# Tuning a minibinder against a Thermotogae plasmid stabilization protein

The target is a plasmid stabilization protein from Thermotogae. The site spans β-strands and their flanking helices and loops, and mixes hydrophobic side chains with several lysines.

Target sequence: MSSWKTRFHPEALKEVERMDGQIKSLAKSKLKQISANPFVGIAVGNKHGIDLTGYYKAYFFKKKFRIVYSIDSDSRTIFVVSINKREDLLAYNNAFKRRQKGD

Starting 90-residue minibinder: DNAEATVTKLPDNLFSIAMTVNGNIISSVVPADGPDEDQVDELIDAMADDVREASPSQRRRLAEQMAEAEGQGSDLLKRMFDEVWRRANQ

Folding the sequences together gives this model.
Amino acid sequence: MSSWKTRFHPEALKEVERMDGQIKSLAKSKLKQISANPFVGIAVGNKHGIDLTGYYKAYFFKKKFRIVYSIDSDSRTIFVVSINKREDLLAYNNAFKRRQKGD
Amino acid sequence: DNAEATVTKLPDNLFSIAMTVNGNIISSVVPADGPDEDQVDELIDAMADDVREASPSQRRRLAEQMAEAEGQGSDLLKRMFDEVWRRANQ
């Protein structure tokens, strides 16, 4: 049984590395859970005027943080585009800015 | 007037849950034996939000489909859907 590969948008990687130790550890634990089965995330879609169709969301630290990522089944890779506090639409706006053509 | 809720049992004790109300689609895969509480709670909130937007006839259709899905034998599904309706009616 193998985990999915995890890759980060450069800005999402910076977001993880800036986290305080406890929160960073929880983020890494959640990312490990996602890499075991990325389909446990909730599809984001087009809500609040932000179109993230094809992306998924997951939460950690009692839903206070949100991870937004995409899934590439052909390469078994998860692409993390944002990790932010669940305040307002921050993670969604960051993920939208960071969408990449062709991944 | 589209409203549909479906649950599909997947390998490895997983359920695929999908709900559509007026073009808004919610979908997620949920492990039957080890729920992640944050993910399940957020899925319940998202479904309840969309149920609140549903007409009375759409709610009846969703309720019938969700009740049939509960019969697929998971206590998790029953607890989740009961909570969806409880939050939608607040």
């Amino acid at each position: 049984m193998s985990s999915w590969k995890t890759r980060f948008h450069p800005e999402a990687l910076k977001e993880v590395e800036r986290m305080d130790g406890q929160i960073k550890s929880l983020a890494k634990s959640k990312l490990k859970q996602i890499s075991a089965n990325p389909f446990v995330g909730i599809a984001v879609g087009n809500k609040h005027g932000i179109d993230l169709t094809g992306y998924y969301k997951a939460y950690f630290f009692k839903k206070k943080f949100r991870i937004v990522y995409s899934i590439d089944s052909d390469s078994r890779t998860i692409f993390v585009v944002s990790i932010n506090k669940r305040e307002d639409l921050l993670a969604y706006n960051n993920a939208f800015k960071r969408r990449q053509k062709g991944d | 007037d589209n409203a549909e809720a479906t649950v599909t049992k997947l390998p490895d004790n997983l359920f695929s849950i999908a709900m559509t109300v007026n073009g808004n689609i919610i979908s997620s895969v949920v492990p039957a034996d080890g729920p992640d509480e944050d993910q399940v709670d957020e899925l319940i909130d998202a479904m309840a939000d969309d149920v609140r937007e549903a007409s009375p006839s759409q709610r009846r259709r969703l309720a019938e489909q969700m009740a049939e899905a509960e019969g697929q034998g998971s206590d998790l599904l029953k607890r989740m859907f009961d909570e969806v309706w409880r939050r939608a009616n607040q």

All structures and outcomes here reflect a computational prediction of the interface, and none is a laboratory measurement.

At the start, the binder's third strand runs along target Phe39 to Ala43, while acidic residues in its first helix face target Lys57, Lys63 and Arg86. Each variant makes one mutation in the reference, the best design so far, and is compared with it.

## Variant 1: V29Q

Binder Val29, in the third strand, rests against target Phe39 and shares a backbone hydrogen bond with it. Replacing it with glutamine is predicted to improve binding. Gln29 keeps both contacts and adds a hydrogen bond to target Asn37, so the gain probably comes from an amide that reaches a polar partner without disturbing the strand. V29Q joins the reference.

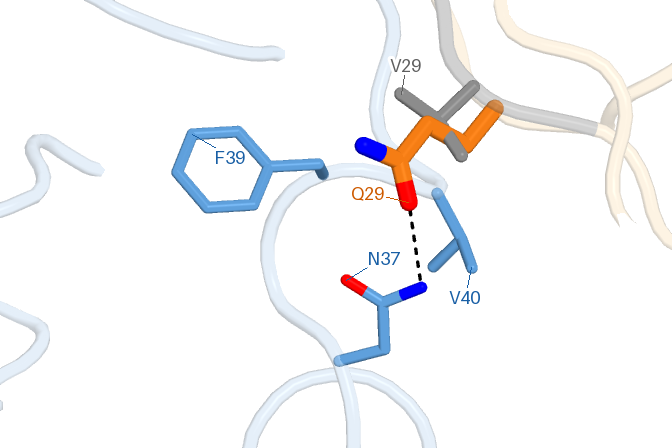
V29Q beside target Asn37, Phe39 and Val40, with the old side chain gray, the new one orange and target residues blue. These views use one predicted model apiece and draw its polar contacts as dashes; the text counts only contacts that most of the models share.

## Variant 2: I25S

Earlier in the same strand, binder Ile25 only grazes target Ala43. With serine here, predicted binding improves. Ser25 forms a backbone-to-backbone hydrogen bond with target Gly45, and binder Gln39 gains one to the backbone of target Lys57. A smaller side chain may let the two main chains draw closer and extend their pairing. I25S is carried forward too.

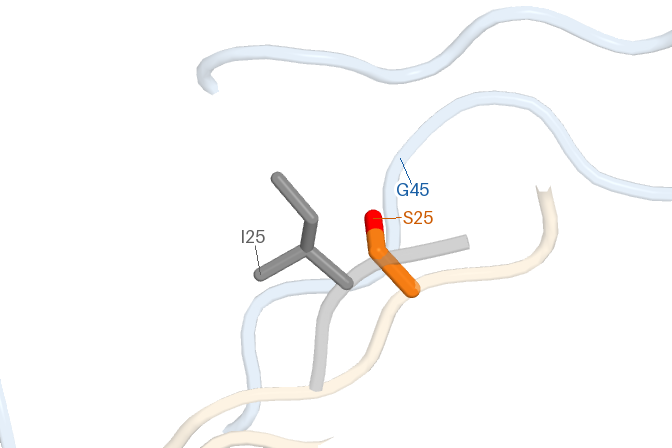
I25S next to target Gly45.

## Variant 3: Q29Y

Tyrosine replaces binder Gln29, which hydrogen-bonds to target Asn37 and the Phe39 backbone. The mutation is predicted to impair binding severely. Tyr29 still leans on Phe39, but both hydrogen bonds are gone, suggesting that ring packing cannot substitute for them.

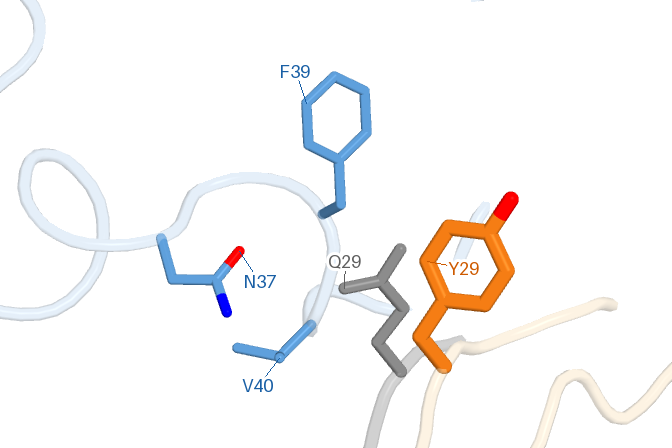
Q29Y with target Asn37, Phe39 and Val40.

## Variant 4: N24I

Binder Asn24, in the third strand, lightly brushes target Asn46, Lys47 and His48. Isoleucine in its place is expected to impair binding greatly. Ile24 skims only Asn46, and the binder's helix loses three contacts: Asp38 with target Tyr59, Gln39 with target Lys57, and Glu42 with target Ile42. The local change explains little, so the cost may lie in how the helix sits.

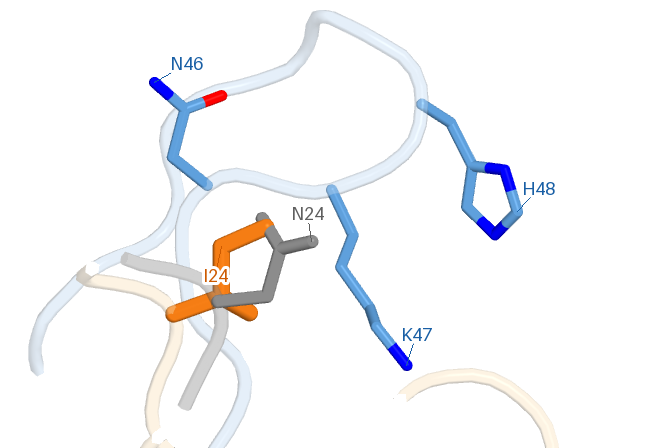
N24I near target Asn46, Lys47 and His48.

## Variant 5: Q29R

This variant puts arginine in place of binder Gln29, the partner of target Asn37 and Phe39. Predicted binding is sharply impaired. Arg29 finds no lasting contact, and binder Asp38 lets go of target Tyr59 and Lys62. New salt bridges, from binder Glu42 to target Lys30 and binder Asp45 to target Arg86, do not compensate. A long, positive side chain seems unable to hold this end of the strand in place.

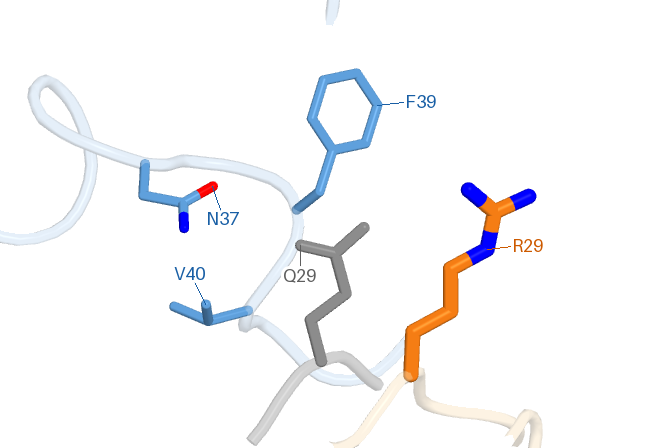
Q29R with target Asn37, Phe39 and Val40.

## Variant 6: D38W

In the first helix, binder Asp38 lies against target Tyr59, Lys62 and Lys63 and hydrogen-bonds to the backbone of both lysines. Tryptophan here is predicted to impair binding. The binder shifts, Trp38 settles on target Gln33 and Val40, and binder Ser28 loses its hold on target Val40, Gly41 and Ile42. A compact carboxylate probably suits the lysine loop in a way a bulky ring cannot.

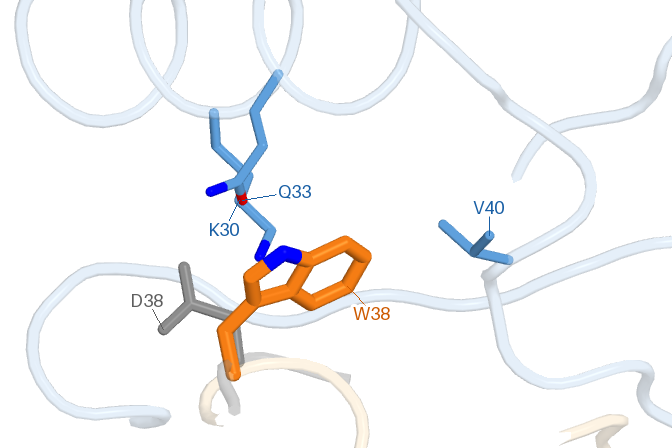
D38W with target Lys30, Gln33 and Val40, the old binder overlaid on the new pose.

## Variant 7: L14V

Binder Leu14, in the second strand, makes only glancing contact with target Asn37. Shortening it to valine leaves predicted binding about the same. Val14 has no persistent partner, so that contact likely mattered little. The reference keeps leucine.

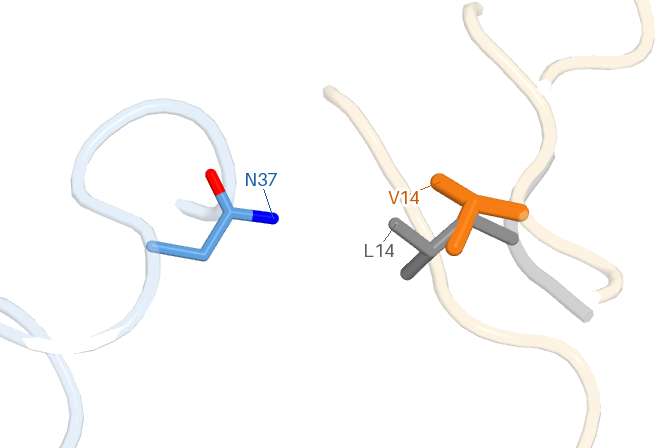
L14V near target Asn37.

## Variant 8: Q29W

Binder Gln29, bonded to target Asn37 and Phe39, now becomes tryptophan. The prediction is that this impairs binding. Trp29 lies across target Asn37, Phe39 and Val40 and keeps the backbone bond to Phe39, which may be why it costs less than tyrosine or arginine. The extra packing apparently does not repay the lost hydrogen bond to Asn37.

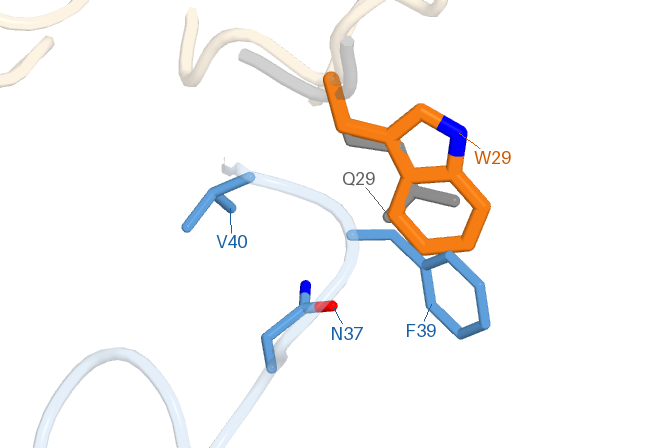
Q29W with target Asn37, Phe39 and Val40.

## Variant 9: A5L

Leucine replaces binder Ala5, a first-strand residue with no regular target contact. Binding is predicted to be essentially unchanged. Leu5 does not engage the target either, as expected for a position outside the interface, and the mutation is not kept.

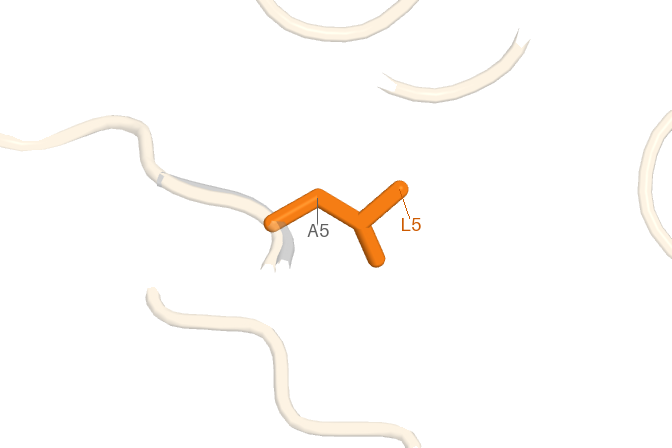
A5L, with no target residue near enough to draw.

## Variant 10: Q29N

Asparagine shortens binder Gln29 by one methylene, retaining the amide group that glutamine offers to target Asn37. This is predicted to impair binding heavily. Asn29 hardly reaches target Phe39 and Val40, and both hydrogen bonds disappear. Among other rearrangements, binder Asp36 loses its salt bridge to target Lys30. Reach appears to matter here as well as chemistry.

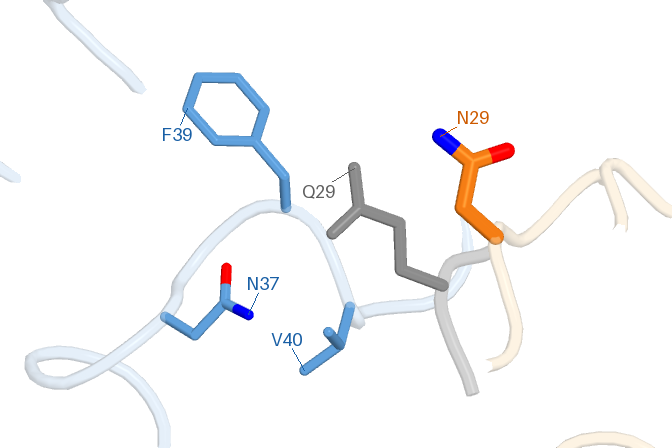
Q29N with target Asn37, Phe39 and Val40.

## Variant 11: N24Y

Binder Asn24, in faint contact with target Asn46 to His48, changes to tyrosine. Modelled binding is impaired. Tyr24 does press against Asn46 and Lys47, but binder Gln39 loses its bond to target Lys57 and binder Glu42 comes off target Ile42. Isoleucine caused those losses too, which suggests that bulkier, more hydrophobic residues here unsettle the helix.

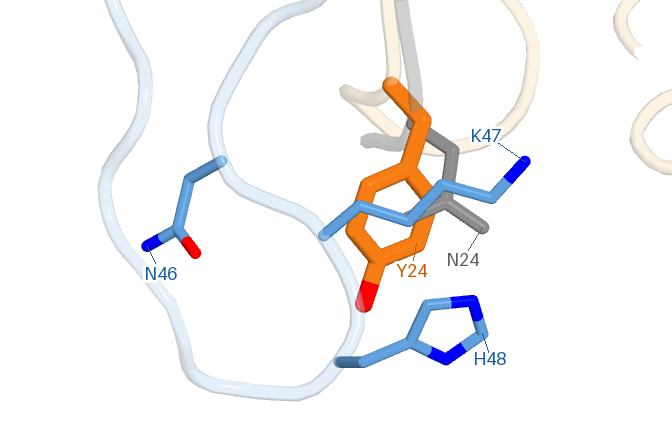
N24Y near target Asn46, Lys47 and His48.

## Variant 12: A46V

Binder Ala46, in the first helix, has no consistent contact with the target. Valine at this position is predicted to improve binding. Val46 just reaches target Ile42, and binder Asp38 gains a hydrogen bond to the backbone of target Phe61. The added bulk may seat the helix better, though so light a contact does not fully explain the gain. A46V joins V29Q and I25S in the reference.

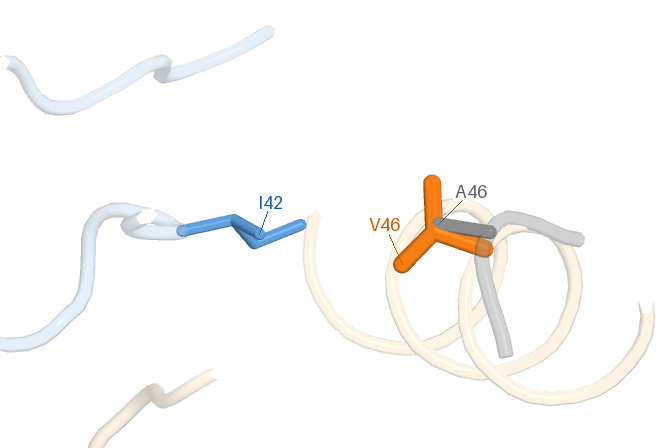
A46V beside target Ile42.

## Variant 13: S28N

Binder Ser28, in the third strand, hydrogen-bonds to the backbone of target Val40 and Gly41 and sits against Ile42. Swapping in asparagine strongly impairs predicted binding. Asn28 keeps those contacts, but the binder moves, and despite new contacts elsewhere its Gln29 detaches from target Asn37 and Phe39. The larger side chain probably fits only by displacing its neighbor.

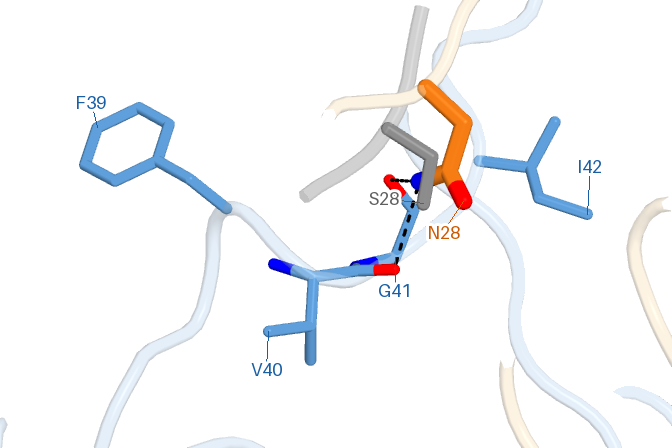
S28N with target Phe39, Val40, Gly41 and Ile42.

## Variant 14: D45P

Proline replaces binder Asp45, a first-helix residue that forms a salt bridge with target Lys63. Binding is predicted to be badly impaired. The binder can no longer be placed reliably, so there are no new contacts to interpret. Proline removes both the charge and a backbone NH, and may well distort the helix.

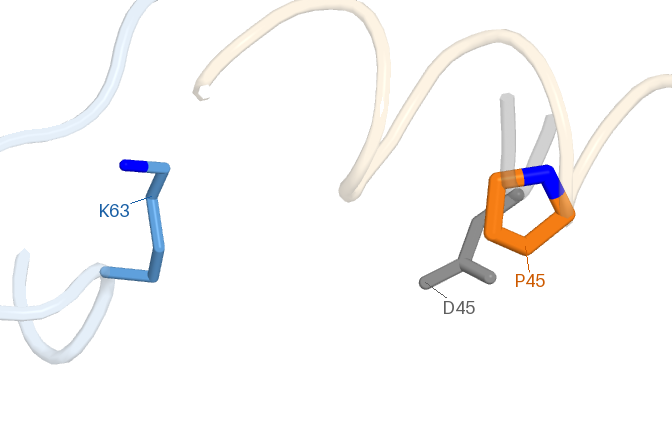
D45P with target Lys63.

## Variant 15: S28E

Binder Ser28, nestled against target Val40, Gly41 and Ile42, becomes glutamate. The change is expected to impair binding drastically, and the geometry of the complex becomes uncertain. As with asparagine, size is a likely problem, and here a charge would also have to be buried against the target backbone.

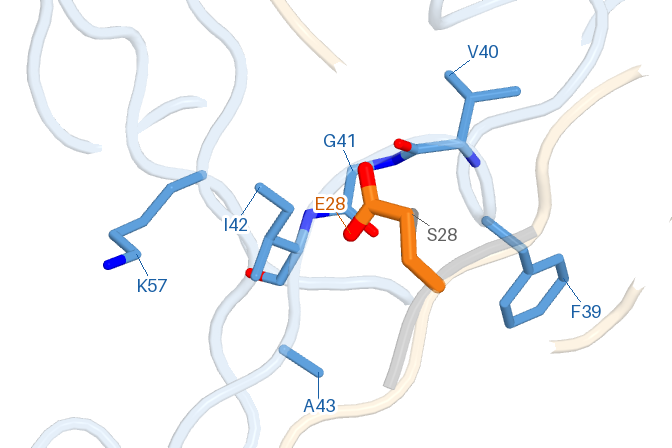
S28E overlaid on the earlier design's pose, with target Phe39 to Ala43 and Lys57.

## Variant 16: Q39N

From the first helix, binder Gln39 hydrogen-bonds to the backbone of target Val40, Lys57 and Tyr59 and touches Ala58. Trimming it to asparagine is predicted to impair binding. Asn39 retains the Ala58 and Tyr59 contacts but loses the other two, presumably because it is too short to span both target segments. The reference keeps glutamine.

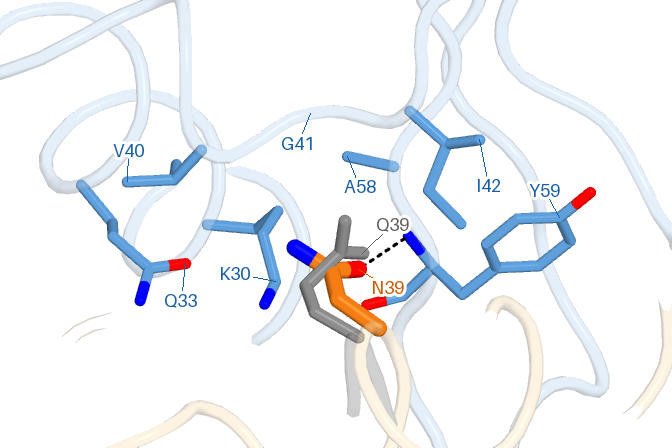
Q39N amid target residues including Val40, Ala58 and Tyr59.

## The final design: I25S, V29Q and A46V

The best design overall is variant 12, whose three mutations together are predicted to improve binding greatly over the start. Its interface is modelled with confidence.

Final sequence: DNAEATVTKLPDNLFSIAMTVNGNSISSQVPADGPDEDQVDELIDVMADDVREASPSQRRRLAEQMAEAEGQGSDLLKRMFDEVWRRANQ

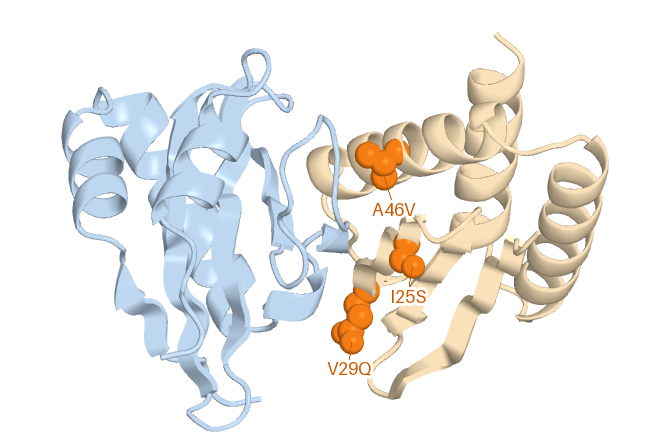
The final complex, with the target pale blue, the binder pale orange and the side chains from I25S, V29Q and A46V as orange spheres.

## What this target wants

The predictions favor a binder strand that hydrogen-bonds along the target backbone from Phe39 to Gly45. Binder Ser25 pairs with target Gly45, and binder Ser27 with target Ala43. Position 28 favors a small polar side chain, serine, while position 29 favors glutamine, whose amide reaches target Asn37.

In the binder's helix, they favor Asp38 against the backbone of target Phe61 to Lys63, the full length of Gln39, and a modest hydrophobic residue such as Val46. Acidic residues complement the basic surface: binder Asp41, Glu42 and Asp45 surround target Lys63, with Glu42 also reaching target Arg86. Binder Asp36 and Asp50 pair with target Lys30 and Lys47, respectively.

On the binder, the predictions argue against enlarging Ser28, shortening either interface glutamine, placing aromatics or arginine at 29, adding hydrophobic bulk at 24 or 38, and putting proline at 45. In these variants, extra packing or salt bridges do not make up for lost hydrogen bonds to the target backbone.